Design review of a helical minibinder against a SMEK domain-containing protein

The target is a SMEK domain-containing protein from Enterobacterales, possibly a single domain of it. Its site combines a helical surface near the N-terminus with loops at both ends of the chain.

Target sequence: MLHKKSAQENVAFGLAVLKYYLRFNSKENLQDANVSSEELISNLINILKDTNFVCTSEISATYPGIDALDKENKLGLQITHTKNTSKINKTIDKIRINKVNEEIDTLYFFITSERQKKYTIKAQCPKLNVTTNNILDFDDLTKLLSKSQDKLNKAESELMKAMPRLYHEGKE

Starting binder sequence: MEELRRILEAVKEDFRSWIEFSIEILQNLLDKLEEALKEGDEEEAEEVIEFYKEIMKYVEVNFNAYRSAIKELEEML

Here is the predicted structure of the unmutated complex.
Amino acid sequence: MLHKKSAQENVAFGLAVLKYYLRFNSKENLQDANVSSEELISNLINILKDTNFVCTSEISATYPGIDALDKENKLGLQITHTKNTSKINKTIDKIRINKVNEEIDTLYFFITSERQKKYTIKAQCPKLNVTTNNILDFDDLTKLLSKSQDKLNKAESELMKAMPRLYHEGKE
Amino acid sequence: MEELRRILEAVKEDFRSWIEFSIEILQNLLDKLEEALKEGDEEEAEEVIEFYKEIMKYVEVNFNAYRSAIKELEEML
């Protein structure tokens, strides 16, 4: 009998609140959260891309240039507020210099602010795939998750777990 | 009838918790706006206003959903 809000509405709301926390609280941890913001973002990317990113803070090895690693698929993820091309190029250089490209062959970025419309990626790293399609922000998350009801439902579940006070349960 | 009354009370409690949390977020945004205006930081003020508008949009949707659910349950009793 209770009218449950759509997963799309819940995901859009949760992402707006997450963006707010990241902009105004300076800490990566959510104030009311069961999980860090980096962990939450990694989990949302895992849902979107069918990947297995784990935050590098939970791994006993150091991986300069990335915040999360999917070791089996050789993927790296950098989560940053800094949206400009210089940050992108510097991160690729850091990966090359520290030989992190021996552990990954694909690099993603998640921009917690707003990504630029265009990036000119000039930094070169052997066997490392970085394209502008691998640079995502919250608008990209919202749009791309909305294309799959299954992914929306999974993203809704992750956001509800991370921010339980934000959501009411439409139990029937 | 007793089960419906328990569900209604649970929905009301969830509504109270959710609205208290939502008000905390909106209040912090209003504090940030006041700070930006005091400092004459028009760019920051505009950004805070955009956040406030976005959050308020979802608060309104959720508020109406709670009101409808409570009304529906009350009509069943």
């Amino acid at each position: 009998m209770l009218h449950k809000k759509s997963a799309q509405e819940n995901v859009a709301f949760g992402l707006a609140v997450l963006k707010y926390y990241l902009r105004f609280n300076s800490k990566e941890n959510l104030q009311d959260a069961n999980v860090s913001s980096e962990e939450l973002i990694s989990n949302l990317i895992n849902i979107l891309k069918d990947t297995n990113f784990v935050c590098t803070s939970e791994i006993s090895a150091t991986y300069p240039g990335i915040d999360a690693l999917d070791k089996e698929n050789k993927l790296g993820l950098q989560i940053t507020h800094t949206k400009n091309t210089s940050k992108i190029n510097k991160t690729i250089d850091k990966i090359r210099i520290n030989k992190v490209n021996e552990e990954i062959d694909t690099l993603y970025f998640f921009i917690t602010s707003e990504r630029q419309k265009k990036y000119t990626i000039k930094a070169q790293c052997p066997k490392l795939n970085v394209t502008t399609n691998n640079i995502l922000d919250f608008d990209d998350l919202t749009k791309l998750l909305s294309k799959s009801q299954d992914k929306l439902n999974k993203a809704e579940s992750e956001l509800m777990k991370a921010m339980p006070r934000l959501y009411h349960e439409g139990k029937e | 009838m007793e089960e419906l009354r328990r569900i209604l009370e649970a929905v009301k409690e969830d509504f109270r918790s959710w609205i208290e949390f939502s008000i905390e977020i909106l209040q912090n945004l209003l504090d940030k706006l006041e700070e930006a205006l005091k400092e004459g930081d028009e760019e920051e003020a505009e950004e805070v206003i955009e956040f406030y508008k976005e959050i308020m949009k979802y608060v309104e949707v959720n508020f109406n959903a709670y009101r409808s659910a409570i009304k529906e349950l009350e009509e069943m009793l």

The binder has 77 residues and meets the target with two helices. All structures and binding effects described here are computed predictions, not measurements. Each candidate is built on and compared with the template, meaning the best design so far, and edits always refer to binder residues.

The first candidate, D14→S + V61→I, outperforms the starting design in silico. On helix 1, serine rests against target H168 as aspartate did. On helix 2, isoleucine only grazes target E9, like valine before it. These contacts do not explain the gain, and neither edit can be credited alone. Both enter the template.

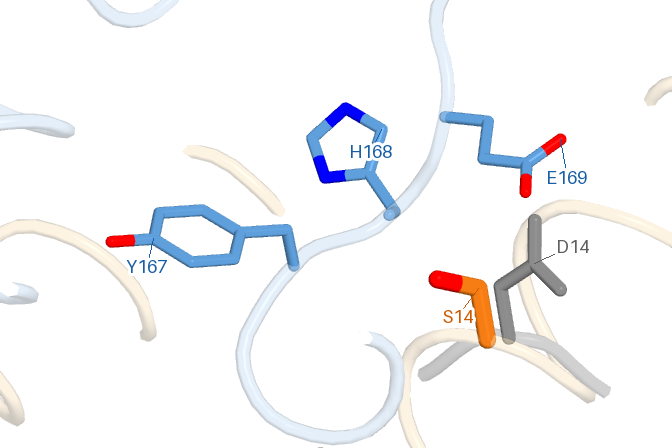
D14→S beside target Y167, H168 and E169, with the old side chain gray, the new one orange and target residues blue. Here and below, any dashes link polar atoms that lie close in one sampled model; only those that persist from model to model count as bonds in the text.

F51→D + N62→L + A69→E is predicted to be very harmful. In the template, these helix 2 positions hold F51 against target K19, Y20, R23 and F24, N62 against target K5, and A69 at the fringe of target L2. The candidate has no reliable placement, so its new contacts are unknown. Losing the broad aromatic contact is a plausible cause, though the edits are confounded. The template stays.

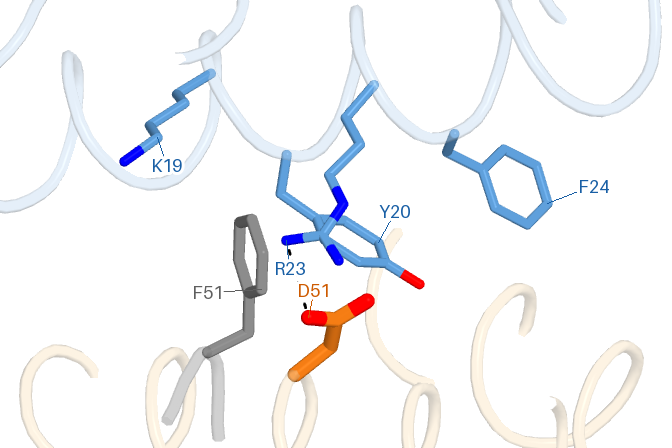
F51→D with target K19, Y20, R23 and F24.

With I25→K + E54→S, the binder is far less likely to bind, by the model, and both edits are dropped. I25 on helix 1 lies against target V17 and Y20, and E54 on helix 2 against target A16. No dependable complex emerges. Lysine may fit poorly on this hydrophobic patch, but the serine could also contribute.

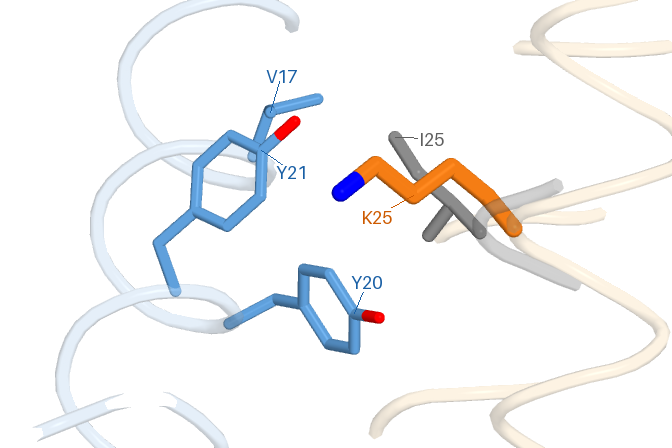
I25→K laid onto the template's pose, with target V17, Y20 and Y21.

F51→R alone underperforms badly in silico and is discarded. Phenylalanine sits among the rings of target Y20 and F24 and the long side chains of target K19 and R23, whereas the arginine variant cannot be placed with confidence. It probably gives up ring packing while bringing positive charge to an already positive spot.

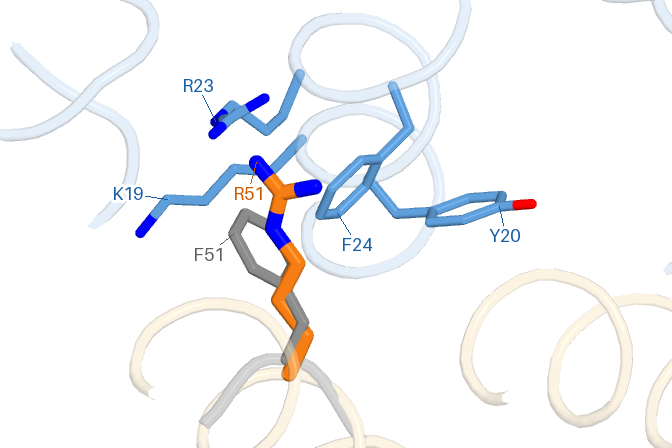
F51→R laid onto the template's pose, with target K19, Y20, R23 and F24.

Next, W18→F + E44→F is predicted to be helpful. The smaller ring at position 18, on helix 1, keeps target F13 and lets go of target L166. Position 44, on helix 2, trades a salt bridge with target R23 for contact with target F24. Binder N62 also reaches target F13, while binder N28 loses its packing against target Y20. More cover for the target's phenylalanines may explain the gain, and the pair is carried forward together.

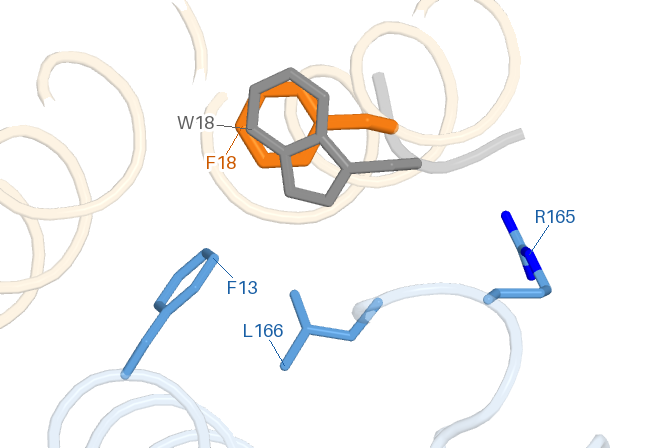
W18→F with target F13, R165 and L166.

F51→D, this time by itself, makes the binder much less likely to bind, by the model. The contacts with target K19, Y20, R23 and F24 give way to an uncertain pose, even though aspartate's charge complements the lysine and arginine. Since both charges fare badly here, the position seems to need a large nonpolar surface. The template keeps F51.

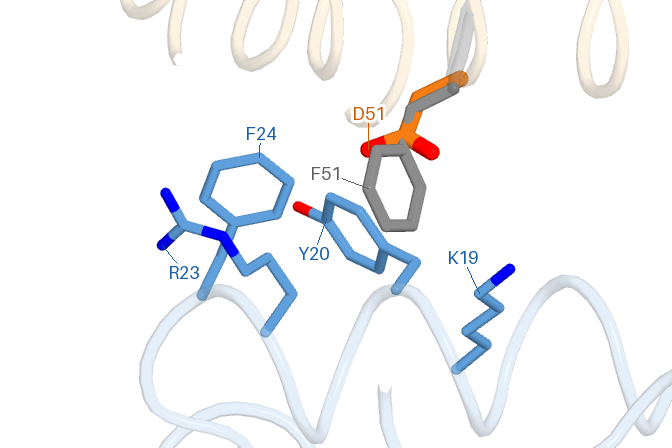
F51→D laid onto the template's pose, with target K19, Y20, R23 and F24.

The candidate L29→T + N62→W underperforms by a wide margin in silico and is set aside. L29 on helix 1 covers target Y20 and F24, while N62 hydrogen-bonds to target K5 and touches target F13. The variant finds no convincing pose. Threonine may cover the rings too poorly, or tryptophan may be too bulky, and this pair cannot tell us which.

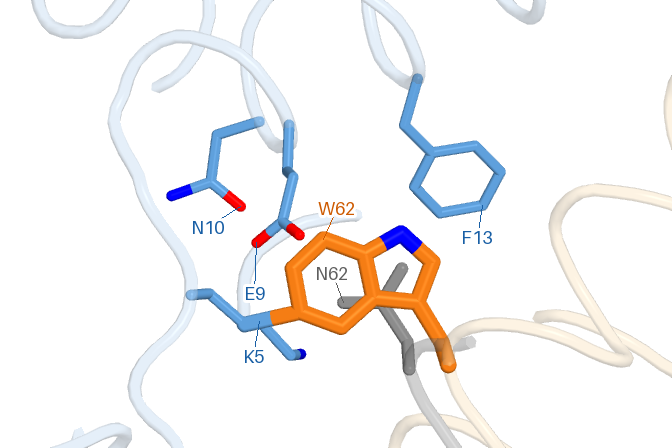
N62→W with target K5, E9, N10 and F13.

N62→L on its own is predicted to be helpful and joins the template. Leucine gives up the hydrogen bond to target K5 but lies against target K5, E9 and F13. Binder I61 now settles against target E9, while binder F21 loses target Y21. A medium-sized hydrophobic side chain appears to suit this patch of ring and side-chain carbons better than an amide. The earlier loss with N62→L therefore probably came from its companions.

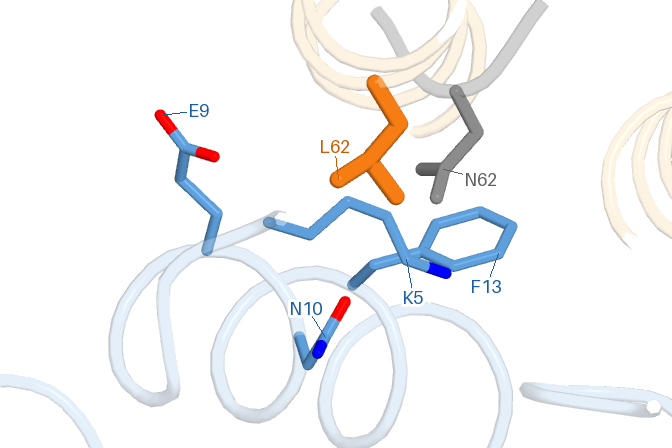
N62→L with target K5, E9, N10 and F13.

After F21→V, the binder is more likely to bind, by the model. Phenylalanine at this helix 1 position touches target V17, R165 and L166, and valine retains R165 and L166. Binder E54 also ends up near the like charge of target D139. Neither change accounts for the gain, though a smaller side chain might let the helix seat more comfortably. V21 is kept.

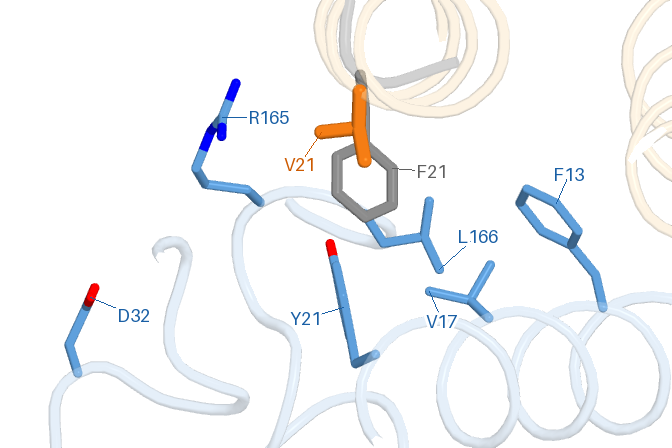
F21→V with target F13, V17, Y21, D32, R165 and L166.

A10→N + E13→Y + I25→W, all on helix 1, is predicted to be severely harmful, leaving the template unchanged. Binder A10 has no lasting target contact, binder E13 only brushes target H168 and K171, and I25 fits against target V17 and Y20. The variant's position is unresolved. Tryptophan may overcrowd the isoleucine's place, but neither replacement of I25 is tested alone.

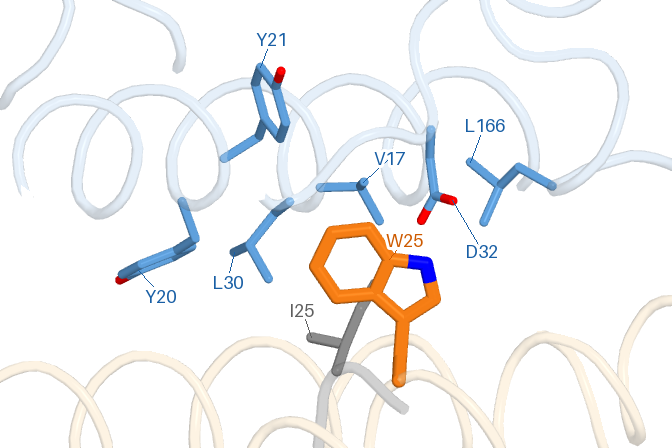
I25→W with target V17, Y20, Y21, L30, D32 and L166.

A10→S is predicted to be harmless, with no clear benefit, and is not adopted. Neither alanine nor serine holds a steady target contact, which probably explains the tolerance. Elsewhere, binder L73 meets target L2 and binder E54 moves away from target D139, to little net effect.

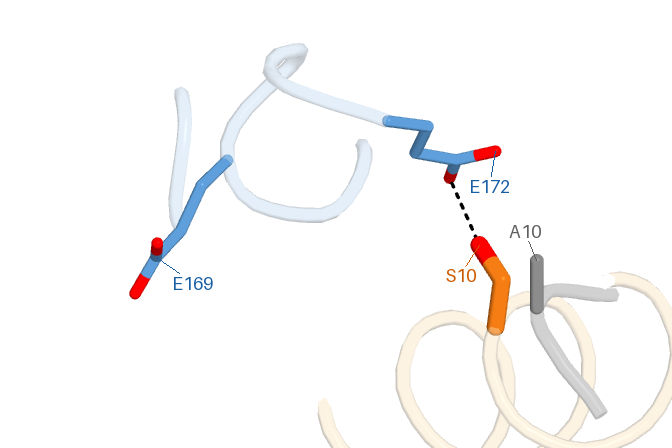
A10→S with target E169 and E172.

V48→A performs about level with the template in silico. Valine on helix 2 touches target F24, and alanine falls short of it. Binder L62 also loses target E9, and binder E54 again leaves target D139. The valine contact looks dispensable, perhaps because binder L29, K32, F44 and F51 also surround that ring. The template retains V48.

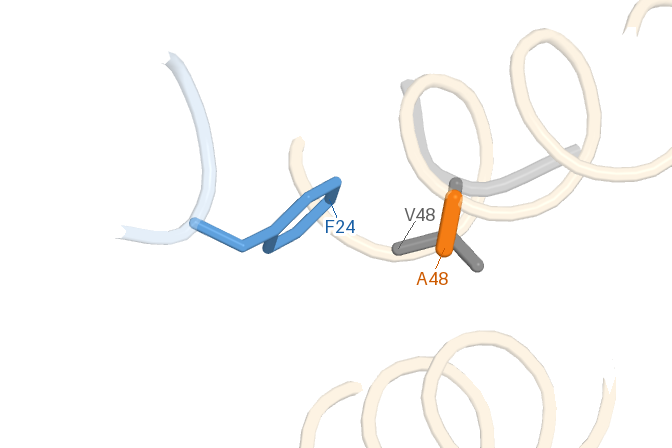
V48→A with target F24.

F18→W, which restores the starting residue, leaves the binder far less likely to bind, by the model. Where phenylalanine touches target F13, tryptophan reaches target K5, E9 and F13, and the whole pose shifts. Binder I7, S14 and F15 gain contacts with the target's N-terminal loop. However, binder S17 and V21 lose target R165, and binder I55 loses target A16. The starting design accommodated tryptophan, so the larger ring seems to conflict with the interface as since edited. F18 stays.

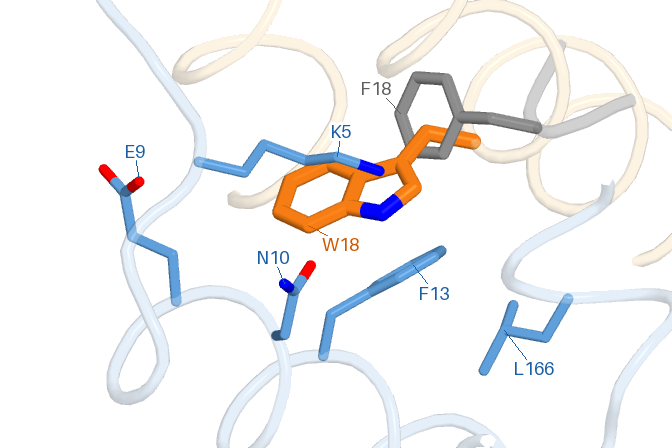
F18→W with target K5, E9, N10, F13 and L166.

For K32→I + F44→P, the predicted effect is strongly harmful, and neither edit is kept. Binder K32 on helix 1 and F44 on helix 2 both lean on target F24, and no trustworthy pose remains after their replacement. Proline removes a ring and lacks the backbone NH used in helical hydrogen bonding, making it a suspect, although isoleucine is not cleared.

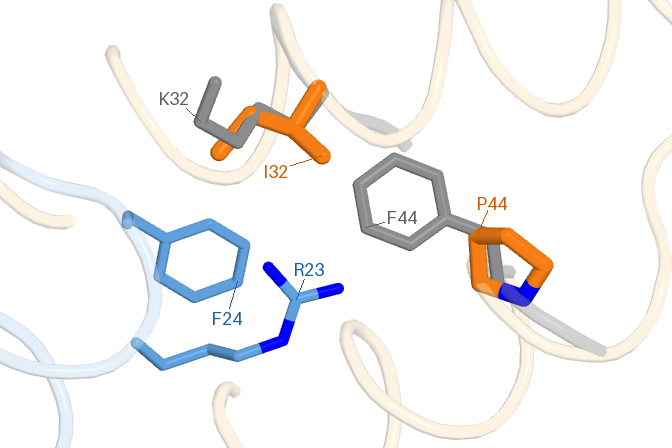
K32→I + F44→P laid onto the template's pose, with target R23 and F24.

N28→D + A65→D + A69→E outperforms the template in silico and replaces it. Binder D28 on helix 1 keeps the hydrogen bond to target Y20 and adds packing against it. On helix 2, D65 lies against target K5, though near the like charge of target E9, which alanine merely skimmed. E69 faintly contacts target H3, where alanine had no stable partner. Binder A10 gains target G170 and binder E13 hydrogen-bonds to target H168, while binder E47 loses packing against target R23. A carboxylate may make a stronger acceptor for the tyrosine hydroxyl, and acidic residues may suit the nearby lysine, but no edit is isolated.

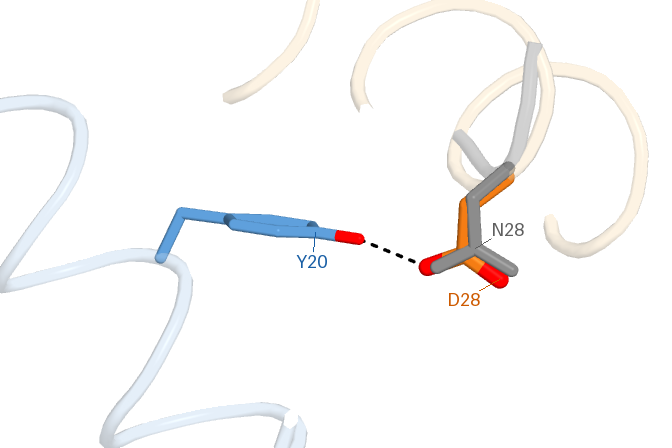
N28→D with target Y20.

This last template is the best design overall. It far outperforms the start in silico, has a confidently predicted interface, and carries D14→S + W18→F + F21→V + N28→D + E44→F + V61→I + N62→L + A65→D + A69→E.

Final binder sequence: MEELRRILEAVKESFRSFIEVSIEILQDLLDKLEEALKEGDEEFAEEVIEFYKEIMKYVEILFNDYRSEIKELEEML

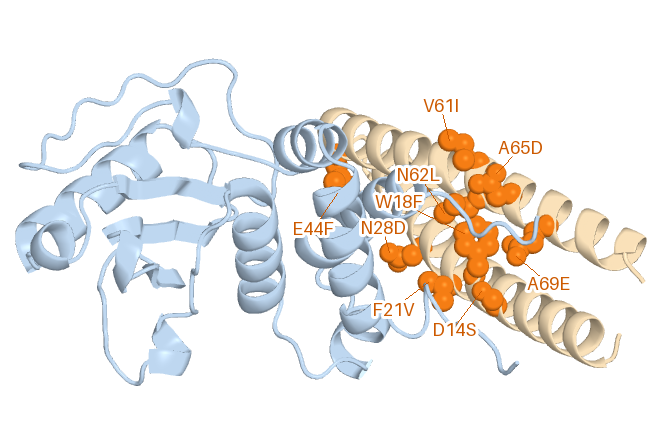
The final complex, with the target pale blue, the binder pale orange and side chains that differ from the start as orange spheres.

The predictions favor a hydrophobic face along the target helix that runs through F13, A16, V17, Y20 and F24. The clearest requirements on the binder are phenylalanine at 51 and, in this interface, phenylalanine over tryptophan at 18. Leucine is preferred to asparagine at 62, and valine to phenylalanine at 21. Aliphatic I25 and L29 and aromatic F44 are worth keeping, although their evidence comes from combined edits. Binder I55 and Y58 complete this face but are untested.

Around it, the modelled interface uses polar side chains: binder D28 bonds to target Y20, binder E24 and E47 pair with target R165 and R23, and binder E13, S14 and S17 hydrogen-bond to the target's C-terminal loop. Binder positions 10 and 48 tolerate the small residues tried. The predictions argue against either charge at 51 and, less certainly, against lysine or tryptophan at 25, threonine at 29, tryptophan at 62 and proline at 44.